Side-chain recognition between a minibinder and an aldehyde-activating protein

The target was an aldehyde-activating protein from Alphaproteobacteria, possibly a single domain of it, and its partner was a helical minibinder of 64 residues.

Target sequence: MQDMKHGKLGGCRCGQVRFQAKPPVLLTMACHCKGCQRMTASAFSLSEMYAGANFELLSGNPVQGGMKASPVHYVCPECSSWVYTKVSSTIGDFINVRATMFDAPDQSPPFLETCTAEKLDWVEIGAPHAYEKFPPHEKFSGLIQEFMARST

Starting binder sequence: NNLTEEQALERLIEVGKEYLGDPPGQEAQVRREYEDDAEFLREALAKGPEAAAEALEYAMIVSQ

Predicted complex (target, then binder):
Amino acid sequence: MQDMKHGKLGGCRCGQVRFQAKPPVLLTMACHCKGCQRMTASAFSLSEMYAGANFELLSGNPVQGGMKASPVHYVCPECSSWVYTKVSSTIGDFINVRATMFDAPDQSPPFLETCTAEKLDWVEIGAPHAYEKFPPHEKFSGLIQEFMARST
Amino acid sequence: NNLTEEQALERLIEVGKEYLGDPPGQEAQVRREYEDDAEFLREALAKGPEAAAEALEYAMIVSQ
């Protein structure tokens, strides 16, 4: 299935929020911060980063969840699934999609771990890049380039 | 500059309002969102509010 005109499909637990995300995926990430642990009721959040133009909401009316600050976390108001997060910034507009909201989740482990200083001790992901907080800003484009080279 | 953790966080909250469009009157929520970042961003805060805004935007992109 290599149709570059169509995105990968996904949605919330109850099916009211539906979306598509067009390749390429820029990065795959696990975030261990306590905020992500709380929002997922789990050990970490798992996400795929897309350019904002590559994401399209197909149905439903997700609402802002988490905190009323940047970035904006979108949840389904009916089933509470955290579906995606939107970041608008001077270096670009990005959508971080919760990886398990895709109908066919990628089976590859995440490429990048952030906030490992807050990681639950028993979790071992083994991503090729891991940071106690987040990568230095100057490494951002290089990480994307490395990830995309490995994914083609 | 030897900012306290609280002073760094207060500066970062103001950066969020001025440069990132955070709405006024939500400082308690913003504080929770930014409190882990303020210490990490001390060098950017020392360079000025524009450098801090850029660093904060980047942290938001990669940390969720």

The site on the target included a loop from M67 to P71, a stretch from V87 to I91, neighbouring strand residues such as F94 and T114, and a patch rich in aromatic rings and prolines from F134 to F140. All structures and binding changes here were computed from modelled interfaces, not measured.

Each mutant was made from the best design so far, called the working design, and compared with it. Residues belong to the binder unless identified as the target's.

The first mutant combined Q26E and Y34Q in helix 2, where Q26 had grazed target K68 and Y34 target S70. Carrying these edits, the binder was predicted to be greatly impaired relative to the starting design. It could not be placed reliably on the target, and the slight original contacts did not explain so large a loss.

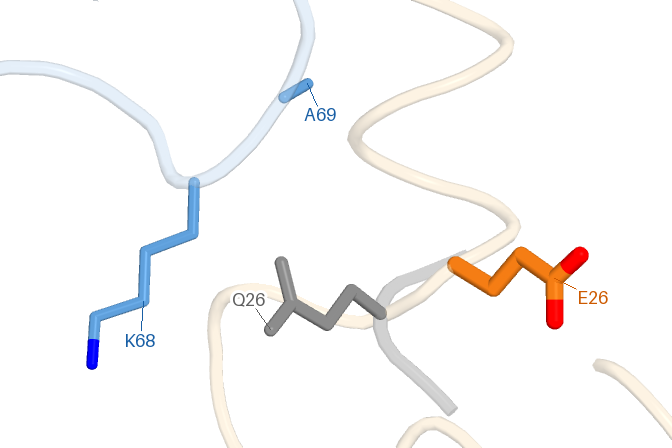
Q26E is overlaid on the earlier pose near target K68 and A69, with the old side chain gray, the new one orange and target residues blue. Each close-up shows one of several predicted models, with close polar atoms joined by dashes; only those that persist from model to model count as bonds in the text.

E57Q and I61L altered helix 4. E57 had hydrogen-bonded to target T90, while I61 nestled among target V87, I91, F94 and F140. The pair was predicted to be affinity-reducing, and no dependable binding geometry emerged. Leucine branches farther from the backbone than isoleucine and may have fitted that hydrophobic cluster less well.

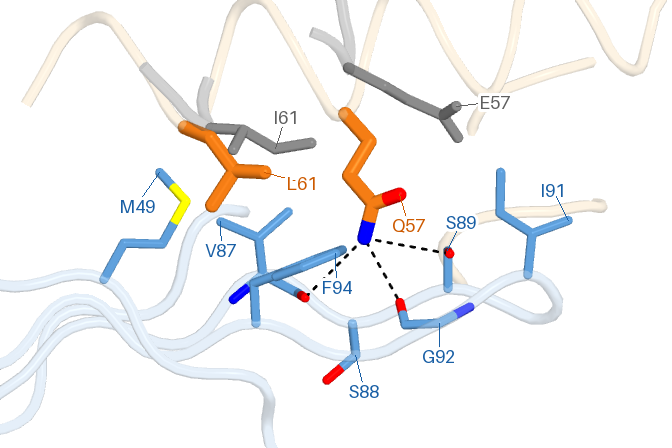
I61L and E57Q are shown with target V87, S89, I91 and F94.

E57Q was next paired with Q29Y. In helix 2, Q29 had rested against target M67 and hydrogen-bonded to the backbone of target K68. This mutant underperformed the working design in predicted binding. Its placement was uncertain, and either edit could have disturbed a hydrogen bond.

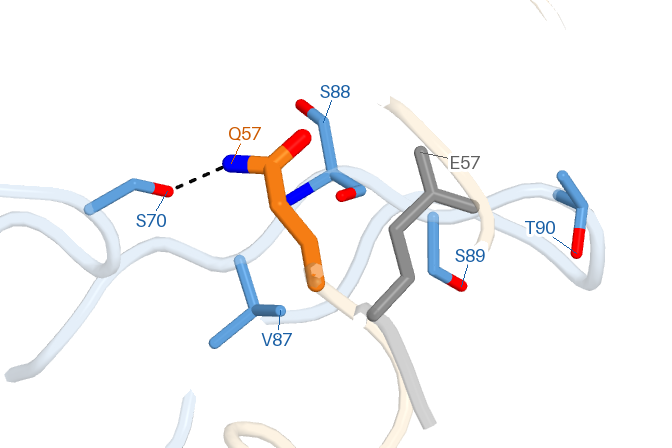
E57Q is shown beside target S88, S89 and T90.

L41V, E54D and E57D each shortened a side chain. L41 in helix 3 had brushed target F134, while in helix 4 E54 met target H137 and E57 met target S89 and T90. The edits produced much weaker predicted binding. The shorter residues may have fallen short of their partners, though no trustworthy structure was available to show it.

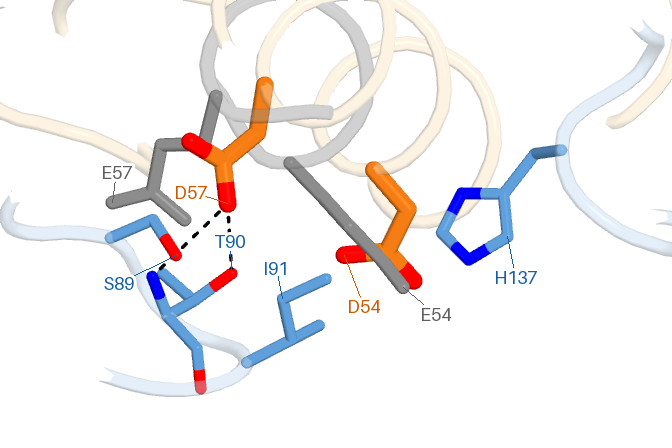
E57D and E54D are shown with target S89, T90 and H137.

Another mutant joined E33P to E57N and I61V. E33, in helix 2, had lightly touched target M67, S70, P71 and H73. So edited, the binder was expected to bind far less strongly, and its contacts were unresolved. Proline lacks the backbone NH used in helical hydrogen bonding and may have distorted helix 2, while valine offered the target's hydrophobic cluster less surface.

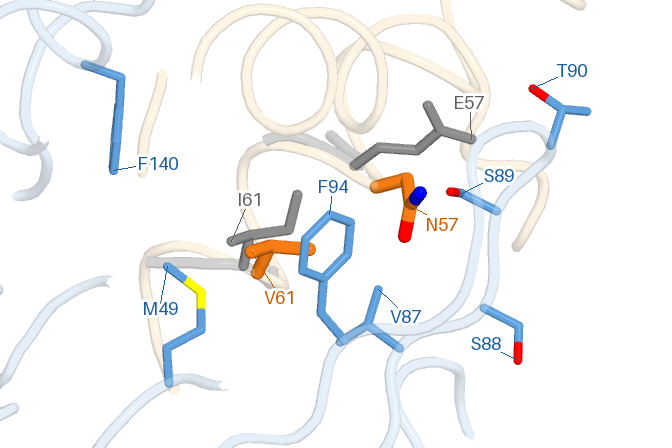
I61V and E57N are shown with target V87, T90, F94 and F140.

D22E and I61M changed a loop aspartate that had hydrogen-bonded to target S70 and the isoleucine lying against target F94 and F140. With this pair, the binder was impaired in modelled binding and had no clear position on the target. Leucine, valine and methionine at position 61 had now all accompanied losses, suggesting a preference for isoleucine's shape, although none was tested alone.

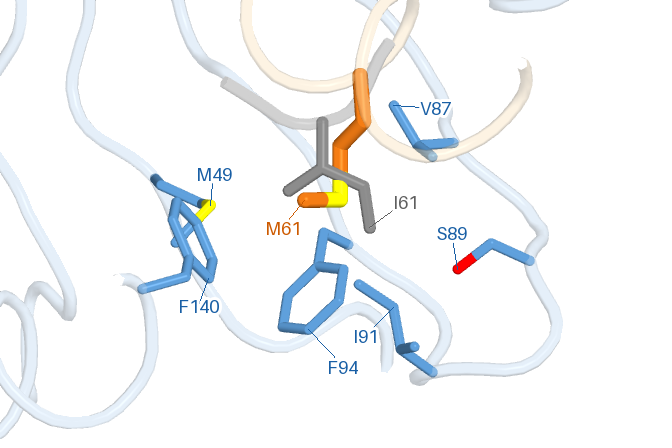
I61M is shown among target V87, I91, F94 and F140.

R32M and F40Q came next. R32 in helix 2 had contacted target M67 and sat near the like charge of target R38, while F40 in helix 3 leaned on target K133 and F134. The computed effect was affinity-reducing, with no reliable complex to inspect. Any relief of charge repulsion may have been outweighed by removal of the aromatic ring.

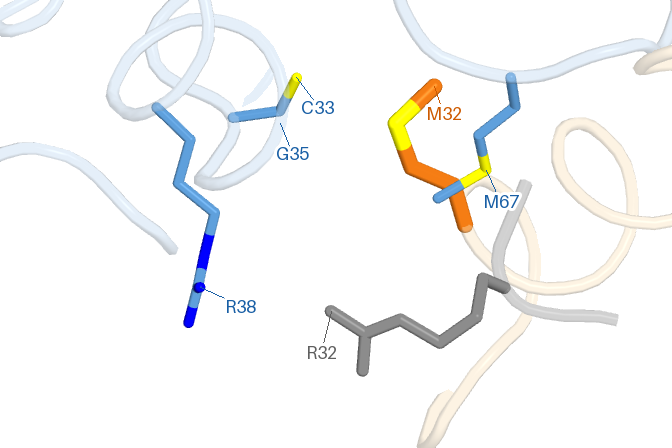
R32M is overlaid on the earlier pose near target R38 and M67.

L20Q and M60W replaced a helix 1 leucine that had skimmed target S70 and a helix 4 methionine lying against target S70 and P71. The mutant fell below the working design in predicted binding. Its geometry remained uncertain, but tryptophan may have been too bulky beside this target loop.

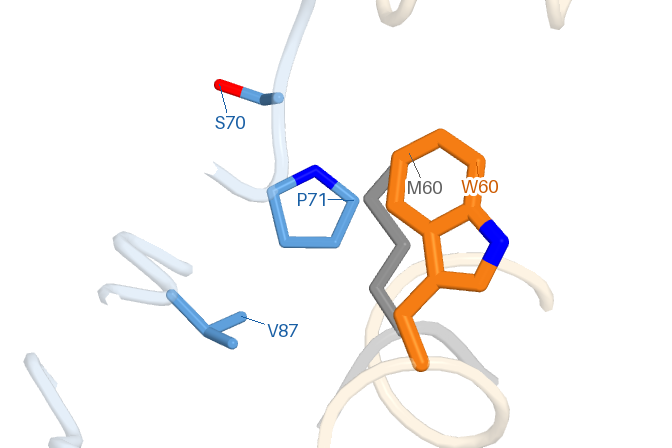
M60W is shown with target S70, P71 and V87.

F40S was combined with Y58Q. Both old residues had contacted target F134, and Y58, in helix 4, also lay along target P135, P136, H137 and F140, hydrogen-bonding to the proline backbones. The result was much weaker computed binding, without a credible bound arrangement. Aromatic rings offer broad faces to prolines and other rings, which these polar replacements probably could not match.

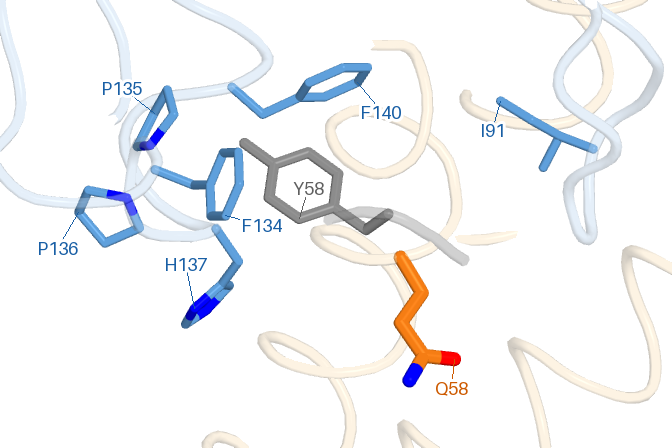
Y58Q is shown with target F134, P135, P136, H137 and F140.

Q26I, D36I and M60E were made together. In helix 2, Q26 had grazed target K68 and D36 had sat near the like charge of target E118, while M60 lay against target S70 and P71. Thus edited, the binder was predicted to bind far more strongly, and it became the working design. I36 settled against target C33, C115 and F134, E60 added a hydrogen bond to target S70, and I26 only brushed target A69.

Elsewhere, R32 left the vicinity of target R38 and formed a salt bridge with target E118, G25 made a backbone hydrogen bond with target K68, and P23 met target A69. D22 lost its bond to the target S70 backbone, and F40 its contact with target K133. Replacing D36 plausibly removed a repulsion, covered a nonpolar surface and made room for the salt bridge, but the credit belonged to the three edits jointly.

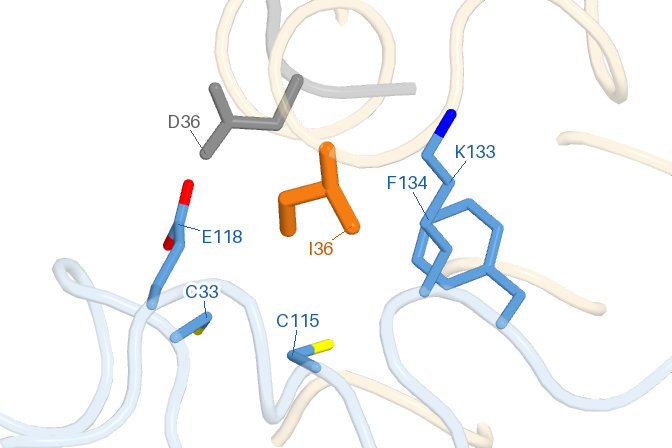
D36I is shown with target C33, C115, E118 and F134.

On this background came Q29I, I36V and Y58N. Q29 now hydrogen-bonded to the target S70 backbone, I36 covered its nonpolar patch, and Y58 still bonded to the backbone of target P135 and P136. Carrying these edits, the binder was severely impaired in predicted binding and could not be positioned with confidence. As with Y58Q, loss of the tyrosine was a likely contributor.

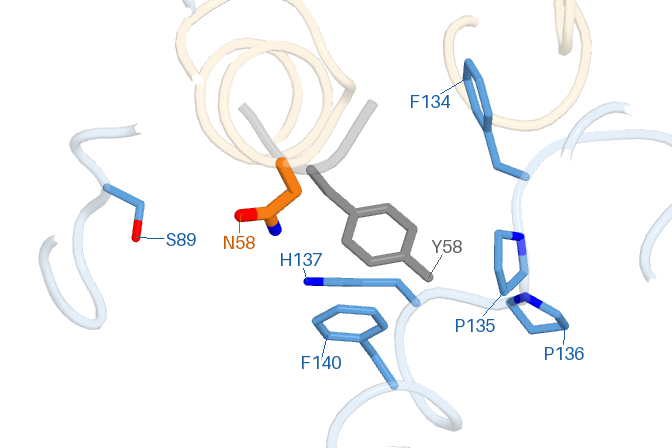
Y58N is overlaid on the earlier pose near target P135, P136, H137 and F140.

P23T and E33Y changed a loop proline touching target A69 and a glutamate that now lay against target F134. The pair was predicted to be affinity-enhancing and was carried forward. T23 hydrogen-bonded to the target K68 backbone, Y33 kept the contact with target F134, and I36 gained one with target K133. The new bond, an aromatic neighbour for the phenylalanine, or both may have helped.

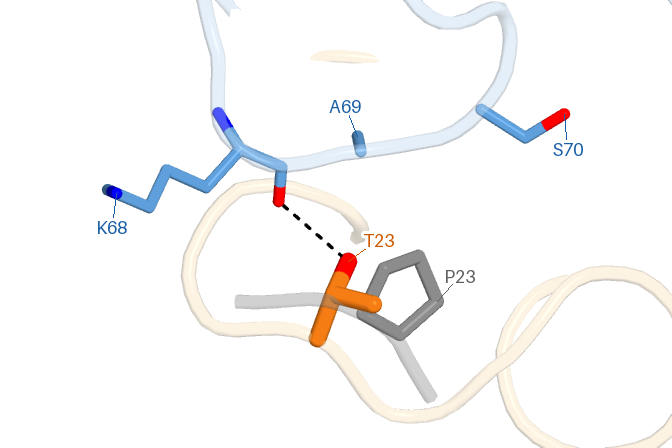
P23T is shown beside target K68, A69 and S70.

E60S and S63L altered the glutamate bonded to target S70 and a serine near the binder's C-terminus that touched target F134. This mutant underperformed the working design in modelled binding. L63 reached target C31, C115 and F134, but S60 retained only target P71, and Y33 lost its contact with target F134. The added nonpolar contact apparently did not repay those losses.

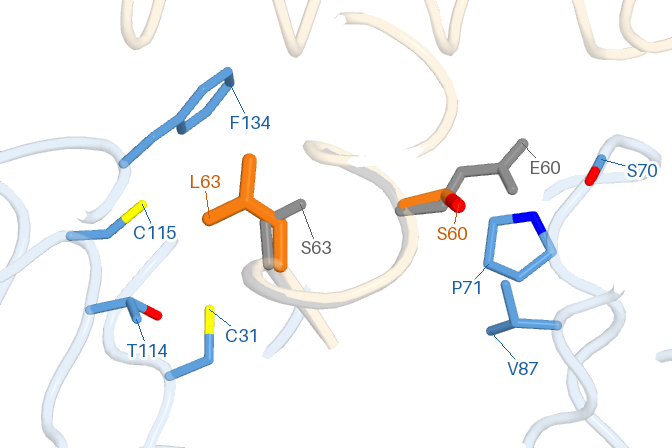
S63L and E60S are shown with target C31, S70, P71, C115 and F134.

E57M and E60D replaced two helix 4 glutamates. E57 had contacted target S89 and bonded to the target T90 backbone, while E60 bonded to target S70. The edits produced tighter predicted binding and entered the working design. M57 stayed against target S89 without the hydrogen bond, D60 preserved the contacts of E60, and Q29 picked up a bond to the target S70 backbone. The shorter acid may have held that loop with less flexibility, though the contacts did not clearly explain the gain.

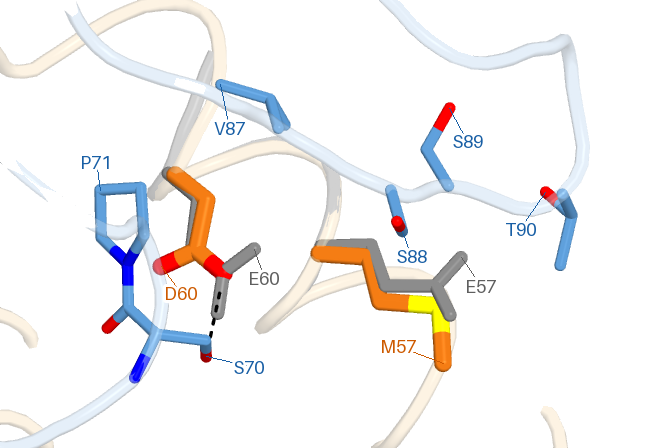
E60D and E57M are shown with target S70, P71, S89 and T90.

M57K and D60M revisited those positions alongside V62A. V62, also in helix 4, had fitted against target F134, P135 and F140. With these edits, the binder was expected to bind much less strongly. K57 only skimmed target T90, and M60 made no hydrogen bond to target S70. A62 kept its backbone bond to target T114 but no longer reached target P135 or F140. I61 also lost target F94, although I36 gained target C33. Helix 4 had probably lost both polar anchoring and close fit.

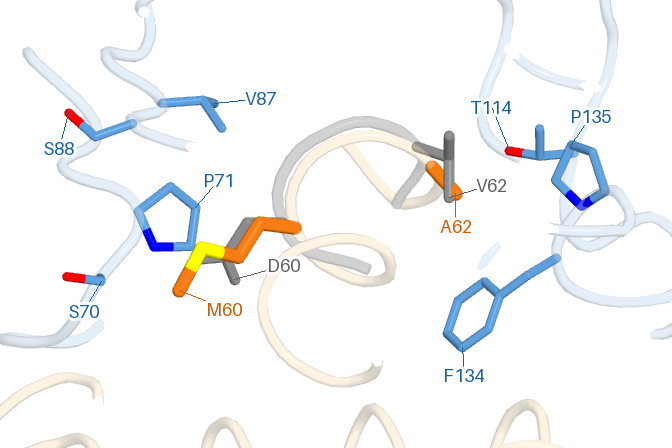
V62A and D60M are shown with target S70, P71, T114, F134 and P135.

D37M was paired with V62L. D37, in the loop after helix 2, had contacted target K133 and F134 and hydrogen-bonded to the latter's backbone. Bearing this pair, the binder was greatly impaired in computed binding, and its placement was unreliable. Methionine's side chain could not be expected to replace the aspartate's polar role. Taken with V62A, the result also hinted that the space at position 62 suited valine's size.

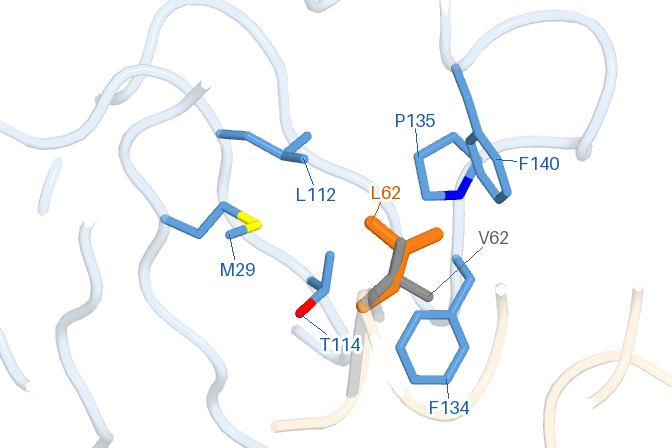
V62L is shown among target T114, F134, P135 and F140.

I26M and D37E changed a residue in glancing contact with target K68 and A69 and lengthened the acid beside target K133. The prediction classed the pair as affinity-reducing. M26 remained peripheral and E37 kept the aspartate's contacts, while Q29 gained target A69 and I61 lost target F94. The edited residues' own contacts did not explain the decline, which may have reflected a small shift in seating.

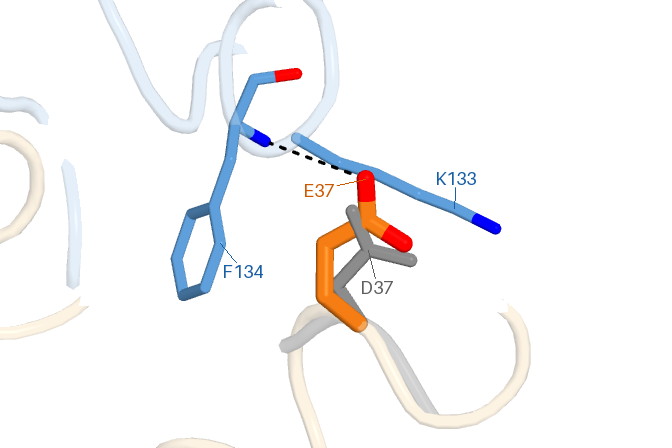
D37E is shown beside target K133 and F134.

D37W, M57S and D60L replaced residues that had engaged target F134, S89 and S70, respectively. The mutant fell far short of the working design in predicted binding and yielded no dependable structure. Exchanging hydrogen-bonding aspartates for larger nonpolar residues may have unsettled both target loops.

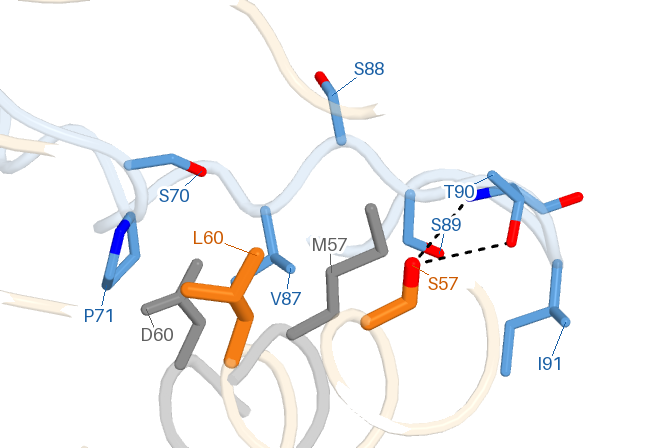
D60L and M57S are shown with target S70, P71, S89 and T90.

The best design overall carried P23T, Q26I, E33Y, D36I, E57M and M60D relative to the start. It ranked far above the start in predicted binding, and its interface was modelled with confidence.

Final binder sequence: NNLTEEQALERLIEVGKEYLGDTPGIEAQVRRYYEIDAEFLREALAKGPEAAAEALMYADIVSQ

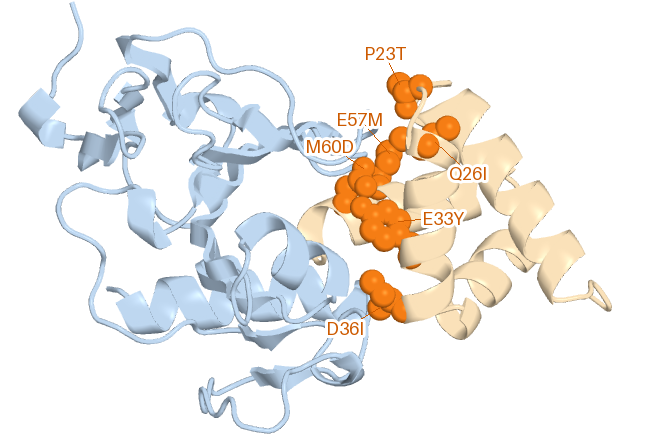
The final complex is shown with the target pale blue, the binder pale orange and side chains that differ from the start as orange spheres.

Because every mutant combined edits, the preferences of single positions remained inferences. The predictions favored a core of Y58, I61 and V62 against the target's F94 and its F134 to F140 patch, supported by aromatic F40 and Y33. They favored nonpolar isoleucine at position 36, beside target C115 and F134, with R32 supplying a positive partner for target E118. The target's K68 to P71 loop was best served by hydrogen bonds from T23, Q29, the G25 backbone and an acid at position 60. Aspartate suited position 37, and methionine was accommodated at 57. The predictions argued against an acid at 36 near target E118, proline within helix 2, polar replacements for the rings at 40 and 58, reshaping the side chains at 61 and 62, and giving up the hydrogen bond from position 60 to target S70.